Interviewer: The target is single-stranded DNA-binding protein from Burkholderiales: MSQENTVGAQKPVSLKPMQVMVRGRIEQIRSFDGTRYTRIITPAPDAYSRPQVVEVRAKQKLGEKGDEVTVVCSLGGYQRKPYQFKNKDTGEVETIVPVDHVLDVVEA

The starting binder is an antibody Fv: VH: QVQLVQSGAEVKKPGASVKVSCKASGYTFIVHAIEWVRQAPRQGLEWMGEIFPQVDLARLNQKFKDRVTMTRDTSTSTVYMELSSLRSEDTAVYYCARLRFSKTGAYWGQGTLVTVSS VL: DIVMTQTPLSLSVTPGQPASISCRSSQSLVFTDDISSLYWYLHKPGQPPQLLIYEASNRASGVPDRFSGSGSGTDFTLKISRVEAEDVGVYYCMQTLQTPITFGGGTKVEIK

This is the structural model for those sequences.
């Protein structure tokens, strides 16, 4: 049986909204409650910047410490419990709603 | 053990296209870019581009961007490089490789000779 | 693009004598702290390129200790303390810090 491999003109493929590509070297791997948390250090974007460290979450091990990997992640987030503090300048109570951001490795 | 196994040699005429396959095994396919590198007779090594198997995304050397298509099939852990509008100077050995650092080393396919002749 | 300039273009070496190959990049190859994304390869006819040195100074598994790499930033050197017949081939430096991945022009090493 022949398999049809029709390829039309290839168009540039871009990441989906809320996706980010993380390229870097694995610095640390942790497992907690069935999830692997991989800390990845990324190269500085230029001579005047510092390398960055991000943490990605995955169900599978991405590699070993020291390996350079490239993974596409979904950027997500959730609101944490609001808290209040008193503004020293005005004396008024202000409410803060923190947001935690997460990077989840996209399943292929 | 990490392996990259390429399709066999090809002979093509000018103006044709060639599609070279590279089947990967022995590692987590989706987290490592696969590079395509060629060497023409008596020439140096030339990077053609890379594909990110997790998504259908490639970064191409600008020299080739209008003639190269890189694709992948995650179900077979295989990547493909297709070069169109072949010219005699495209005669080369084409390699797939994992070139980005791994503590266990770098990994190259065995090479695929593509000959373009009239 | 990061341009990799490799010198010399060729070496003709008496067996047992040392050899030295220079690679200069147009931009710093520092990845993090003291790690440079610079690699040395030996390419022999009929074989895929063979990794010799990773991250500028570390020998790959199975590579004899007569091979050593040094340098950081933009200036790198591969040294062979005593050239043997099996060392004949074309040597390349390569950077992976940014795309396009680029190679030096190659240094052909021959036995005299």
């Amino acid at each position: 049986m022949s398999q049809e491999n029709t390829v039309g003109a290839q168009k540039p493929v871009s990441l989906k909204p809320m996706q980010v590509m993380v390229r870097g070297r694995i610095e640390q791997i942790r497992s907690f409650d069935g999830t692997r948390y991989t800390r990845i250090i990324t190269p500085a974007p230029d001579a005047y910047s510092r390398p960055q460290v991000v943490e990605v979450r995955a169900k599978q091990k991405l590699g070993e410490k020291g390996d350079e990997v490239t993974v596409v992640c979904s950027l997500g987030g959730y609101q944490r419990k609001p808290y209040q503090f008193k503004n020293k300048d005005t004396g008024e109570v202000e409410t803060i709603v923190p947001v935690d951001h997460v990077l989840d490795v996209v399943e292929a | 053990q990490v392996q990259l196994v390429q399709s066999g040699a090809e002979v093509k005429k000018p103006g044709a296209s060639v599609k070279v396959s590279c089947k990967a095994s022995g590692y987590t396919f989706i987290v490592h870019a696969i590079e395509w590198v060629r060497q023409a007779p008596r020439q140096g090594l030339e990077w053609m581009g890379e594909i990110f198997p997790q998504v259908d995304l490639a970064r191409l050397n600008q020299k080739f961007k209008d003639r190269v298509t890189m694709t992948r099939d995650t179900s077979t852990s295989t990547v493909y490089m297709e070069l169109s509008s072949l010219r005699s100077e495209d005669t080369a050995v084409y390699y797939c490789a994992r070139l980005r650092f791994s503590k266990t080393g770098a990994y190259w396919g065995q090479g695929t000779l593509v000959t373009v002749s009239s | 693009d990061i341009v990799m300039t490799q010198t010399p273009l060729s070496l003709s070496v008496t067996p047992g004598q040392p050899a030295s190959i220079s690679c200069r990049s147009s931009q710093s190859l520092v990845f993090t702290d003291d790690i440079s994304s610079l690699y040395w390869y030996l390419h022999k006819p009929g074989q895929p390129p063979q990794l010799l040195i990773y991250e500028a100074s570390n020998r790959a598994s199975g590579v004899p200790d007569r091979f050593s790499g040094s340098g950081s930033g933009t200036d790198f050197t591969l040294k062979i303390s005593r050239v043997e017949a099996e060392d004949v081939g074309v040597y390349y430096c390569m950077q992976t810090l940014q795309t396009p991945i680029t190679f030096g022009g190659g240094t052909k090493v021959e036995i005299k």

Designer: All structures and binding effects here are computed predictions, not measurements.

Interviewer: Number each chain sequentially, with H: and L: marking the binder's heavy and light chains and target residues unprefixed. Could L:p.Leu97Lys cost the binder some grip?

Designer: No, the predicted grip stays about the same. Either residue hydrogen-bonds to Arg23 through its backbone, which may explain the tolerance, although the pose shifts. The starting design remains the template, our best so far.

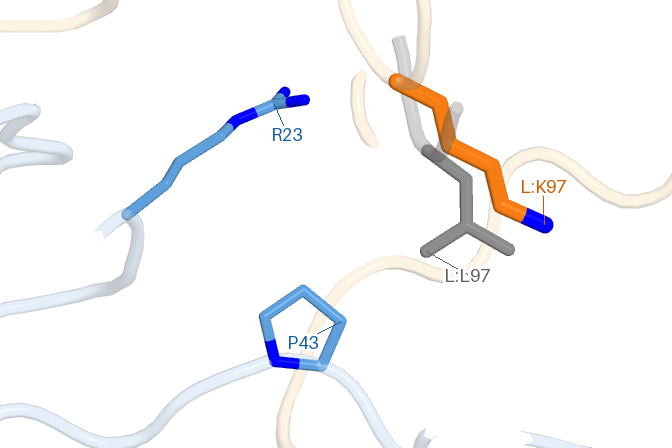
L:p.Leu97Lys beside Arg23 and Pro43, with the old side chain gray, the new one orange and target residues blue. The close-ups each come from a single predicted structure, whose polar contacts are dashed; the text counts only contacts that most of the models share.

Interviewer: Would you expect H:p.Phe52Ser, H:p.Val55Ile and H:p.Arg100Glu to destabilise the complex?

Designer: No, stability likely stays similar, so the template stands. H:Glu100 gives up a salt bridge with Glu68, but escapes the like charge of Arg23 and hydrogen-bonds to Thr70. The small H:Ser52 loses most packing against Met21 and Thr70, while H:Ile55 still meets Val72. Gains and losses may cancel.

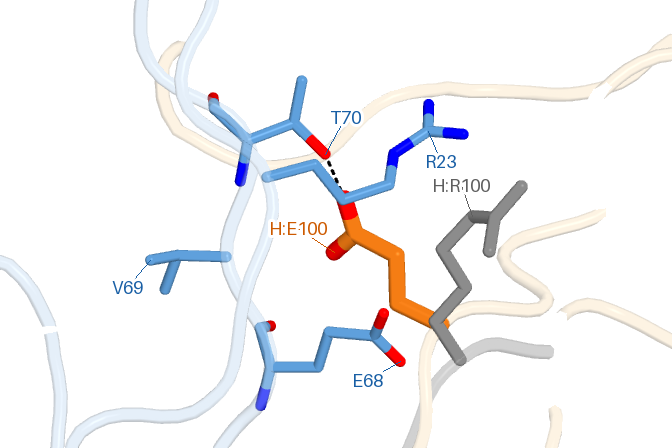
H:p.Arg100Glu with target Arg23, Glu68, Val69 and Thr70.

Interviewer: Do H:p.Val31Thr and H:p.Lys103His give the target a stronger partner than the template?

Designer: No, an equivalent one is predicted, and neither is kept. H:Thr31 adds a hydrogen bond to the Leu62 backbone but stops touching Val69, and H:His103 loses the backbone bond to Asp67.

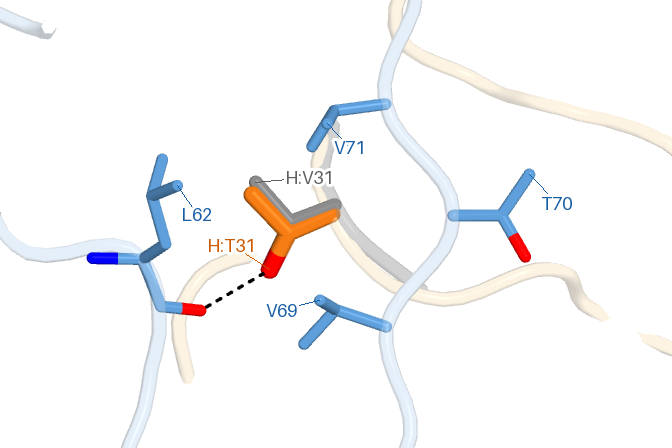
H:p.Val31Thr with target Leu62, Val69, Thr70 and Val71.

Interviewer: Could H:p.Val31Ser with H:p.Asp56Gly loosen the grip?

Designer: No, the modelled grip tightens, and both enter the template. H:Ser31 hydrogen-bonds to the Leu62 backbone and keeps its backbone pairing with Thr70. Nearby, H:Thr28 gains a bond to the Lys61 backbone, and H:His32 one to Asp67. Position H:56 only grazes Val13 either way. Threonine also bonded to Leu62, so that bond alone may not explain the gain, and neither mutation can take sole credit.

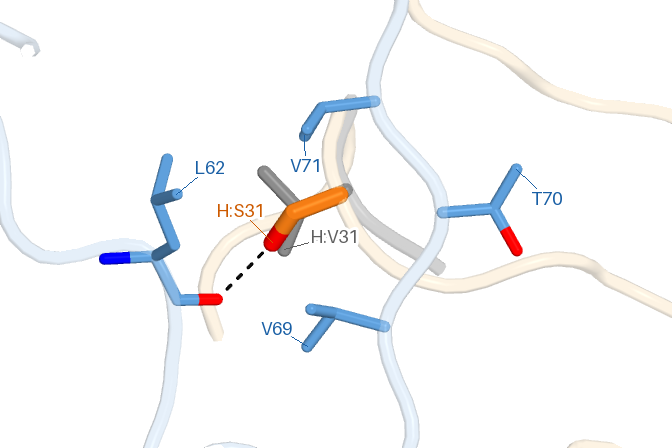
H:p.Val31Ser with target Leu62, Val69, Thr70 and Val71.

Interviewer: Would H:p.Gln54Trp and H:p.Arg98Asn destabilise the complex?

Designer: Yes, it is likely destabilised severely. The amide of H:Gln54 hydrogen-bonds to the backbones of Val72 and Val106. Bulky tryptophan lies against that patch without either bond, and the pose moves. H:Asn98 also loses arginine's faint contact with Asp67, so the blame may be shared.

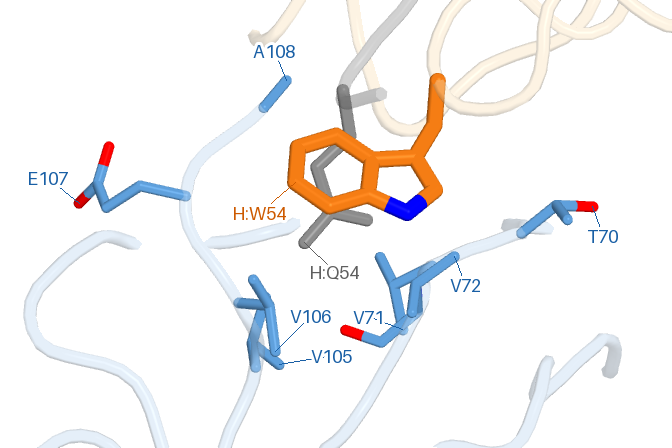
H:p.Gln54Trp with target Thr70 to Val72 and Val105 to Ala108.

Interviewer: Do H:p.Ser31Thr and H:p.Ser102Val make a stronger partner?

Designer: No, a far weaker one is predicted. H:Thr31 preserves the bonds to Leu62 and Thr70, but H:Val102 has no hydroxyl to offer Asp67. The pose shifts, and H:His32 loses its Asp67 bond too. I suspect position H:102, though this trial doesn't isolate it.

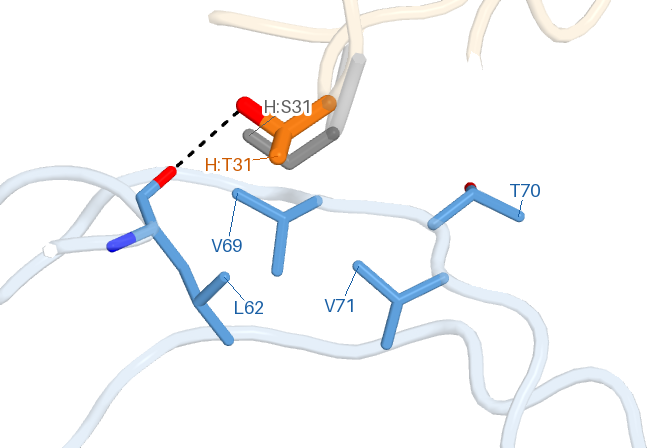
H:p.Ser31Thr with target Leu62, Val69, Thr70 and Val71.

Interviewer: Could H:p.Ile30Thr cost some grip?

Designer: Yes, the predicted grip loosens. Threonine gains a hydrogen bond to Gln60 and closer contact with Ala108, but its neighbours lose out: H:Thr28 leaves Leu62, H:Ser31 leaves Val69, and H:His32 no longer bonds to Asp67. The new bond seems to come at the loop's expense.

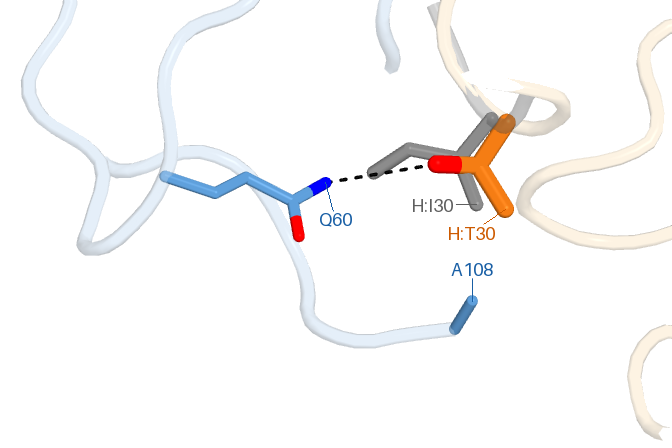
H:p.Ile30Thr with target Gln60 and Ala108.

Interviewer: Would you expect H:p.His32Tyr to destabilise the complex?

Designer: No, the complex is likely stabilised, and the template takes this mutation. Tyrosine retains histidine's bond to Asp67 and contact with Val69, then adds packing against Gly63 and Asp67 and a hydrogen bond to the Glu64 backbone. Its longer, hydroxyl-tipped side chain appears to span this target loop better.

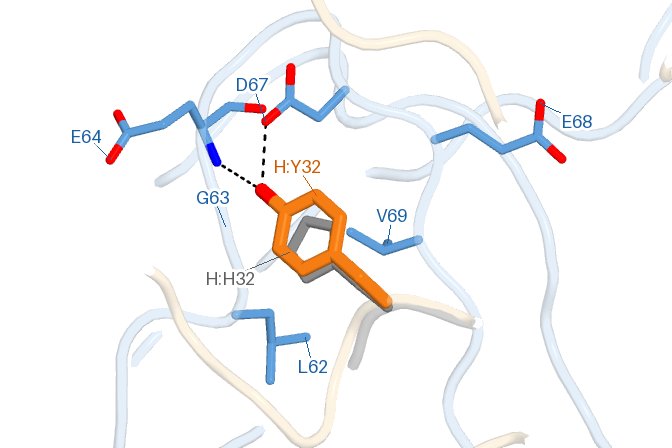
H:p.His32Tyr with target Gly63, Glu64, Asp67 and Val69.

Interviewer: Do H:p.Phe52Tyr, H:p.Ala58Val and H:p.Arg100His give the target a stronger partner?

Designer: No, a comparable one is predicted, so the template holds. H:Tyr52 covers Met21 and Thr70 as phenylalanine does, and H:Val58 makes no lasting contact. H:His100 trades the Glu68 salt bridge for a hydrogen bond, perhaps compensated by removing a positive charge beside Arg23.

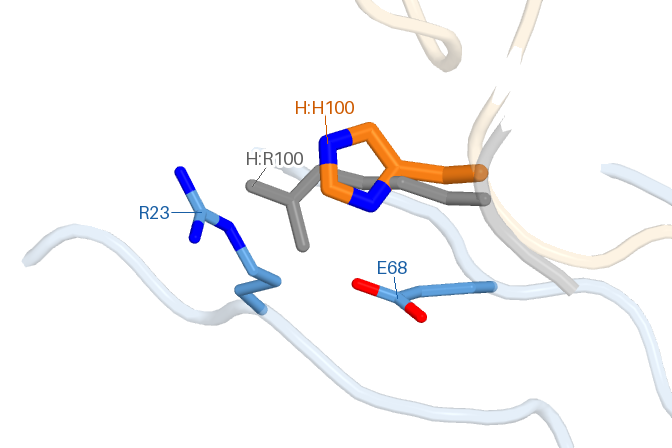
H:p.Arg100His with target Arg23 and Glu68.

Interviewer: Could H:p.Ser102Ile weaken the binder's hold?

Designer: Yes, the computed hold weakens sharply. The hydrogen bond to Asp67 disappears, isoleucine finds no stable contact, and the pose changes. Together with the valine result, this suggests that the carboxylate needs a small hydrogen-bond donor here and that branched hydrocarbons cannot substitute.

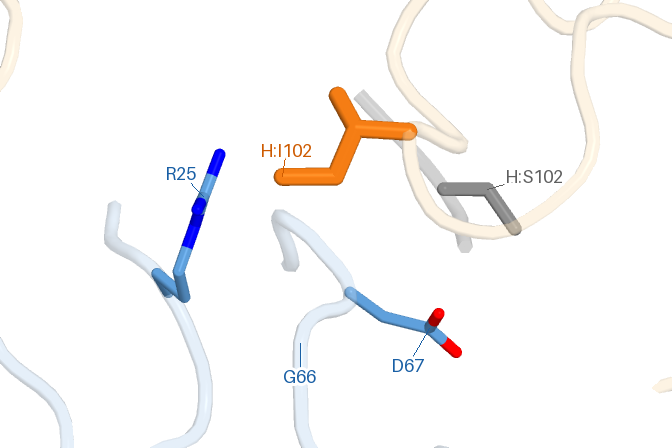
H:p.Ser102Ile with target Arg25, Gly66 and Asp67.

Interviewer: Would H:p.Phe52Lys, H:p.Arg100Lys and L:p.Leu97Tyr make the complex less stable?

Designer: No, stability is likely much the same, and none is carried forward. H:Lys52 still rests on Met21 and Thr70, plausibly through its hydrocarbon stem. H:Lys100 stays near Arg23 and loses the Glu68 salt bridge, while L:Tyr97 gains a backbone bond to Arg23.

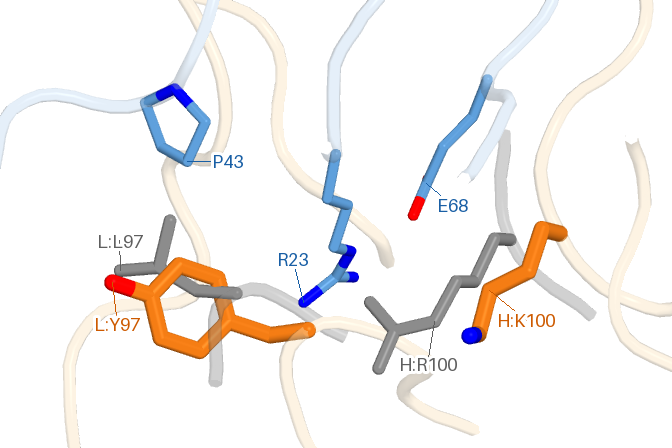
H:p.Arg100Lys and L:p.Leu97Tyr with target Arg23, Pro43 and Glu68.

Interviewer: Does H:p.Lys103Arg make a stronger partner than the template?

Designer: No, the prediction is an equivalent one, so lysine stays. Arginine adds contact with Gly66, but the bond to Asp67 comes from the binder's backbone, which both residues supply.

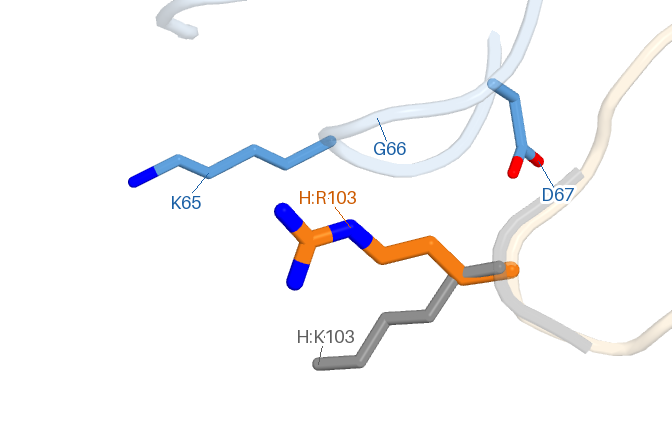
H:p.Lys103Arg with target Lys65, Gly66 and Asp67.

Interviewer: Could H:p.Ser31Val, H:p.Tyr32His and L:p.Phe31Tyr cost some grip?

Designer: Yes, the modelled grip loosens. The two heavy-chain reversions remove hydrogen bonds to Asp67 and to the backbones of Leu62 and Glu64. L:Tyr31 adds one to Glu68, apparently too little to compensate.

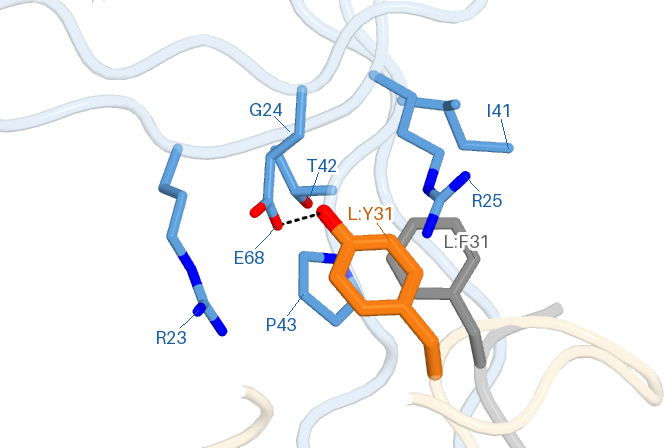
L:p.Phe31Tyr with target Arg25, Pro43 and Glu68.

Interviewer: Would L:p.Phe31Tyr alone destabilise the complex?

Designer: No, stability likely stays level, and the template is unchanged. Either ring sits against Arg25 and Pro43, and tyrosine's extra bond, this time to the Arg25 backbone, brings no evident benefit. That points to the reversions as the cause of the previous loss.

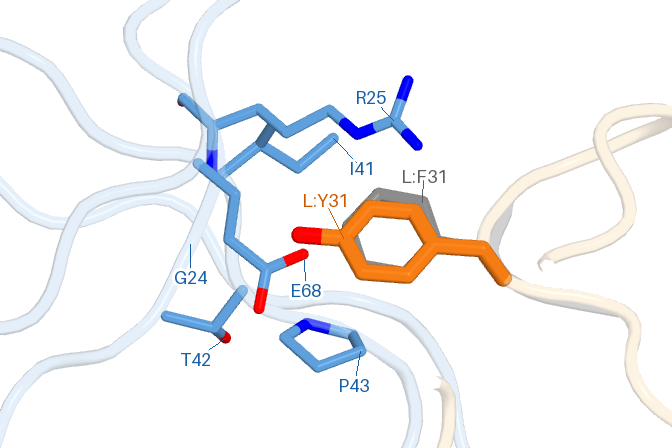
L:p.Phe31Tyr with target Arg25, Ile41, Thr42 and Pro43.

Interviewer: Do H:p.Thr28Asn, H:p.Phe52Ile and H:p.Phe101Tyr give the target a stronger partner?

Designer: Yes, a stronger one is predicted, and all three join the template. H:Asn28 replaces packing on Leu62 with hydrogen bonds to the Lys61 and Leu62 backbones. H:Ile52 still covers Met21 and Thr70, while H:Tyr101 keeps contact with Arg25 and Gly66 and backbone pairing with Glu68. The light chain also gains packing on Ile41 and Pro43. The amide's bonds are a plausible cause, but no mutation is isolated.

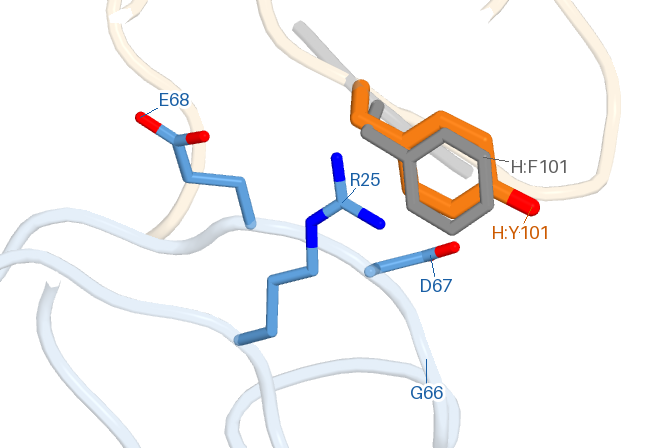
H:p.Phe101Tyr with target Arg25, Gly66, Asp67 and Glu68.

Interviewer: Could H:p.Tyr32Arg and L:p.Phe31Ile loosen the grip?

Designer: Yes, it is predicted to loosen. H:Arg32 forms a salt bridge with Asp67 but abandons Gly63 and Glu64, and H:Ser102 loses its own Asp67 bond. L:Ile31 reaches only Pro43, whereas the ring also covers Arg25, Ile41 and Thr42. Pairing charges apparently cannot repay those combined losses.

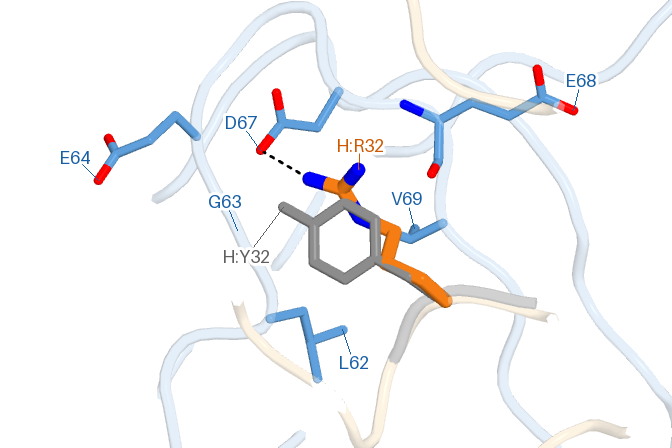
H:p.Tyr32Arg with target Gly63, Glu64, Asp67 and Glu68.

Interviewer: Would you expect H:p.Tyr32Phe, H:p.Glu50Arg and H:p.Tyr101Arg to destabilise the complex?

Designer: Yes, it is likely destabilised. Lacking the hydroxyl, H:Phe32 bonds to neither Glu64 nor Asp67. H:Arg50 forfeits a salt bridge with Arg23, and H:Arg101 brings positive charge close to Arg25. Any of these could contribute.

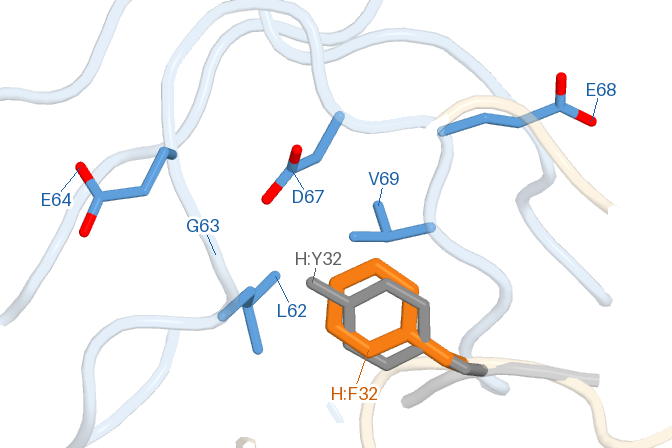
H:p.Tyr32Phe with target Glu64, Asp67, Glu68 and Val69.

Interviewer: Do H:p.Ile52Thr and H:p.Arg100Glu make a stronger partner?

Designer: No, a much weaker one is predicted. H:Thr52 loses Met21, and H:Glu100 merely brushes the like-charged Glu68. The H:Glu50 salt bridge with Arg23 and the H:Tyr32 bond to Glu64 also vanish. When glutamate was tolerated earlier, it bonded to Thr70, which it fails to do here. Its effect seems to depend on its surroundings.

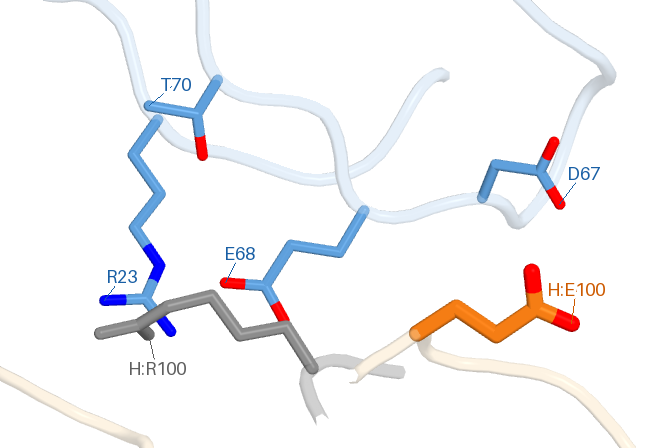
H:p.Arg100Glu with target Arg23, Asp67, Glu68 and Thr70.

Interviewer: Which design is best overall?

Designer: The template carrying H:p.Thr28Asn, H:p.Val31Ser, H:p.His32Tyr, H:p.Phe52Ile, H:p.Asp56Gly and H:p.Phe101Tyr. It is predicted to bind far better than the start, with a confidently modelled interface: VH: QVQLVQSGAEVKKPGASVKVSCKASGYNFISYAIEWVRQAPRQGLEWMGEIIPQVGLARLNQKFKDRVTMTRDTSTSTVYMELSSLRSEDTAVYYCARLRYSKTGAYWGQGTLVTVSS VL: DIVMTQTPLSLSVTPGQPASISCRSSQSLVFTDDISSLYWYLHKPGQPPQLLIYEASNRASGVPDRFSGSGSGTDFTLKISRVEAEDVGVYYCMQTLQTPITFGGGTKVEIK

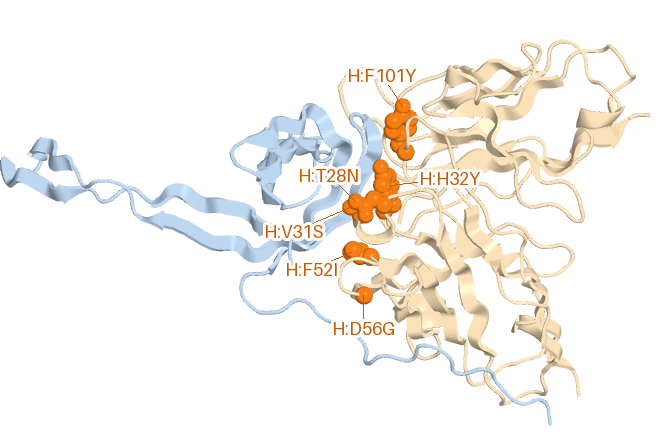
The whole final complex, with the target pale blue, the binder pale orange and side chains that differ from the start as orange spheres.

Interviewer: What does this target want from a binder?

Designer: The predictions favour hydrogen bonds along the target's Lys61 to Val72 stretch, many to its backbone. Tyrosine at H:32 and serine at H:102, both bonding to Asp67, have the clearest support. Amides at H:28 and H:54 and serine at H:31 are favoured too, though only combined mutations support them.

Around those bonds, the favoured design keeps isoleucine at H:30, aromatic rings at H:101 and L:31 against Arg25, and salt bridges from H:Glu50 to Arg23, L:Glu55 to Arg25 and H:Arg100 to Glu68. Positions H:52, H:103 and L:97 look more permissive, while H:100 depends on context.

Above all, the predictions argue against branched hydrophobic residues at H:102. Less directly, they discourage tryptophan at H:54, replacing H:Tyr32, and adding positive charge near Arg23 or Arg25. They favour a new hydrogen bond only when the surrounding network largely survives.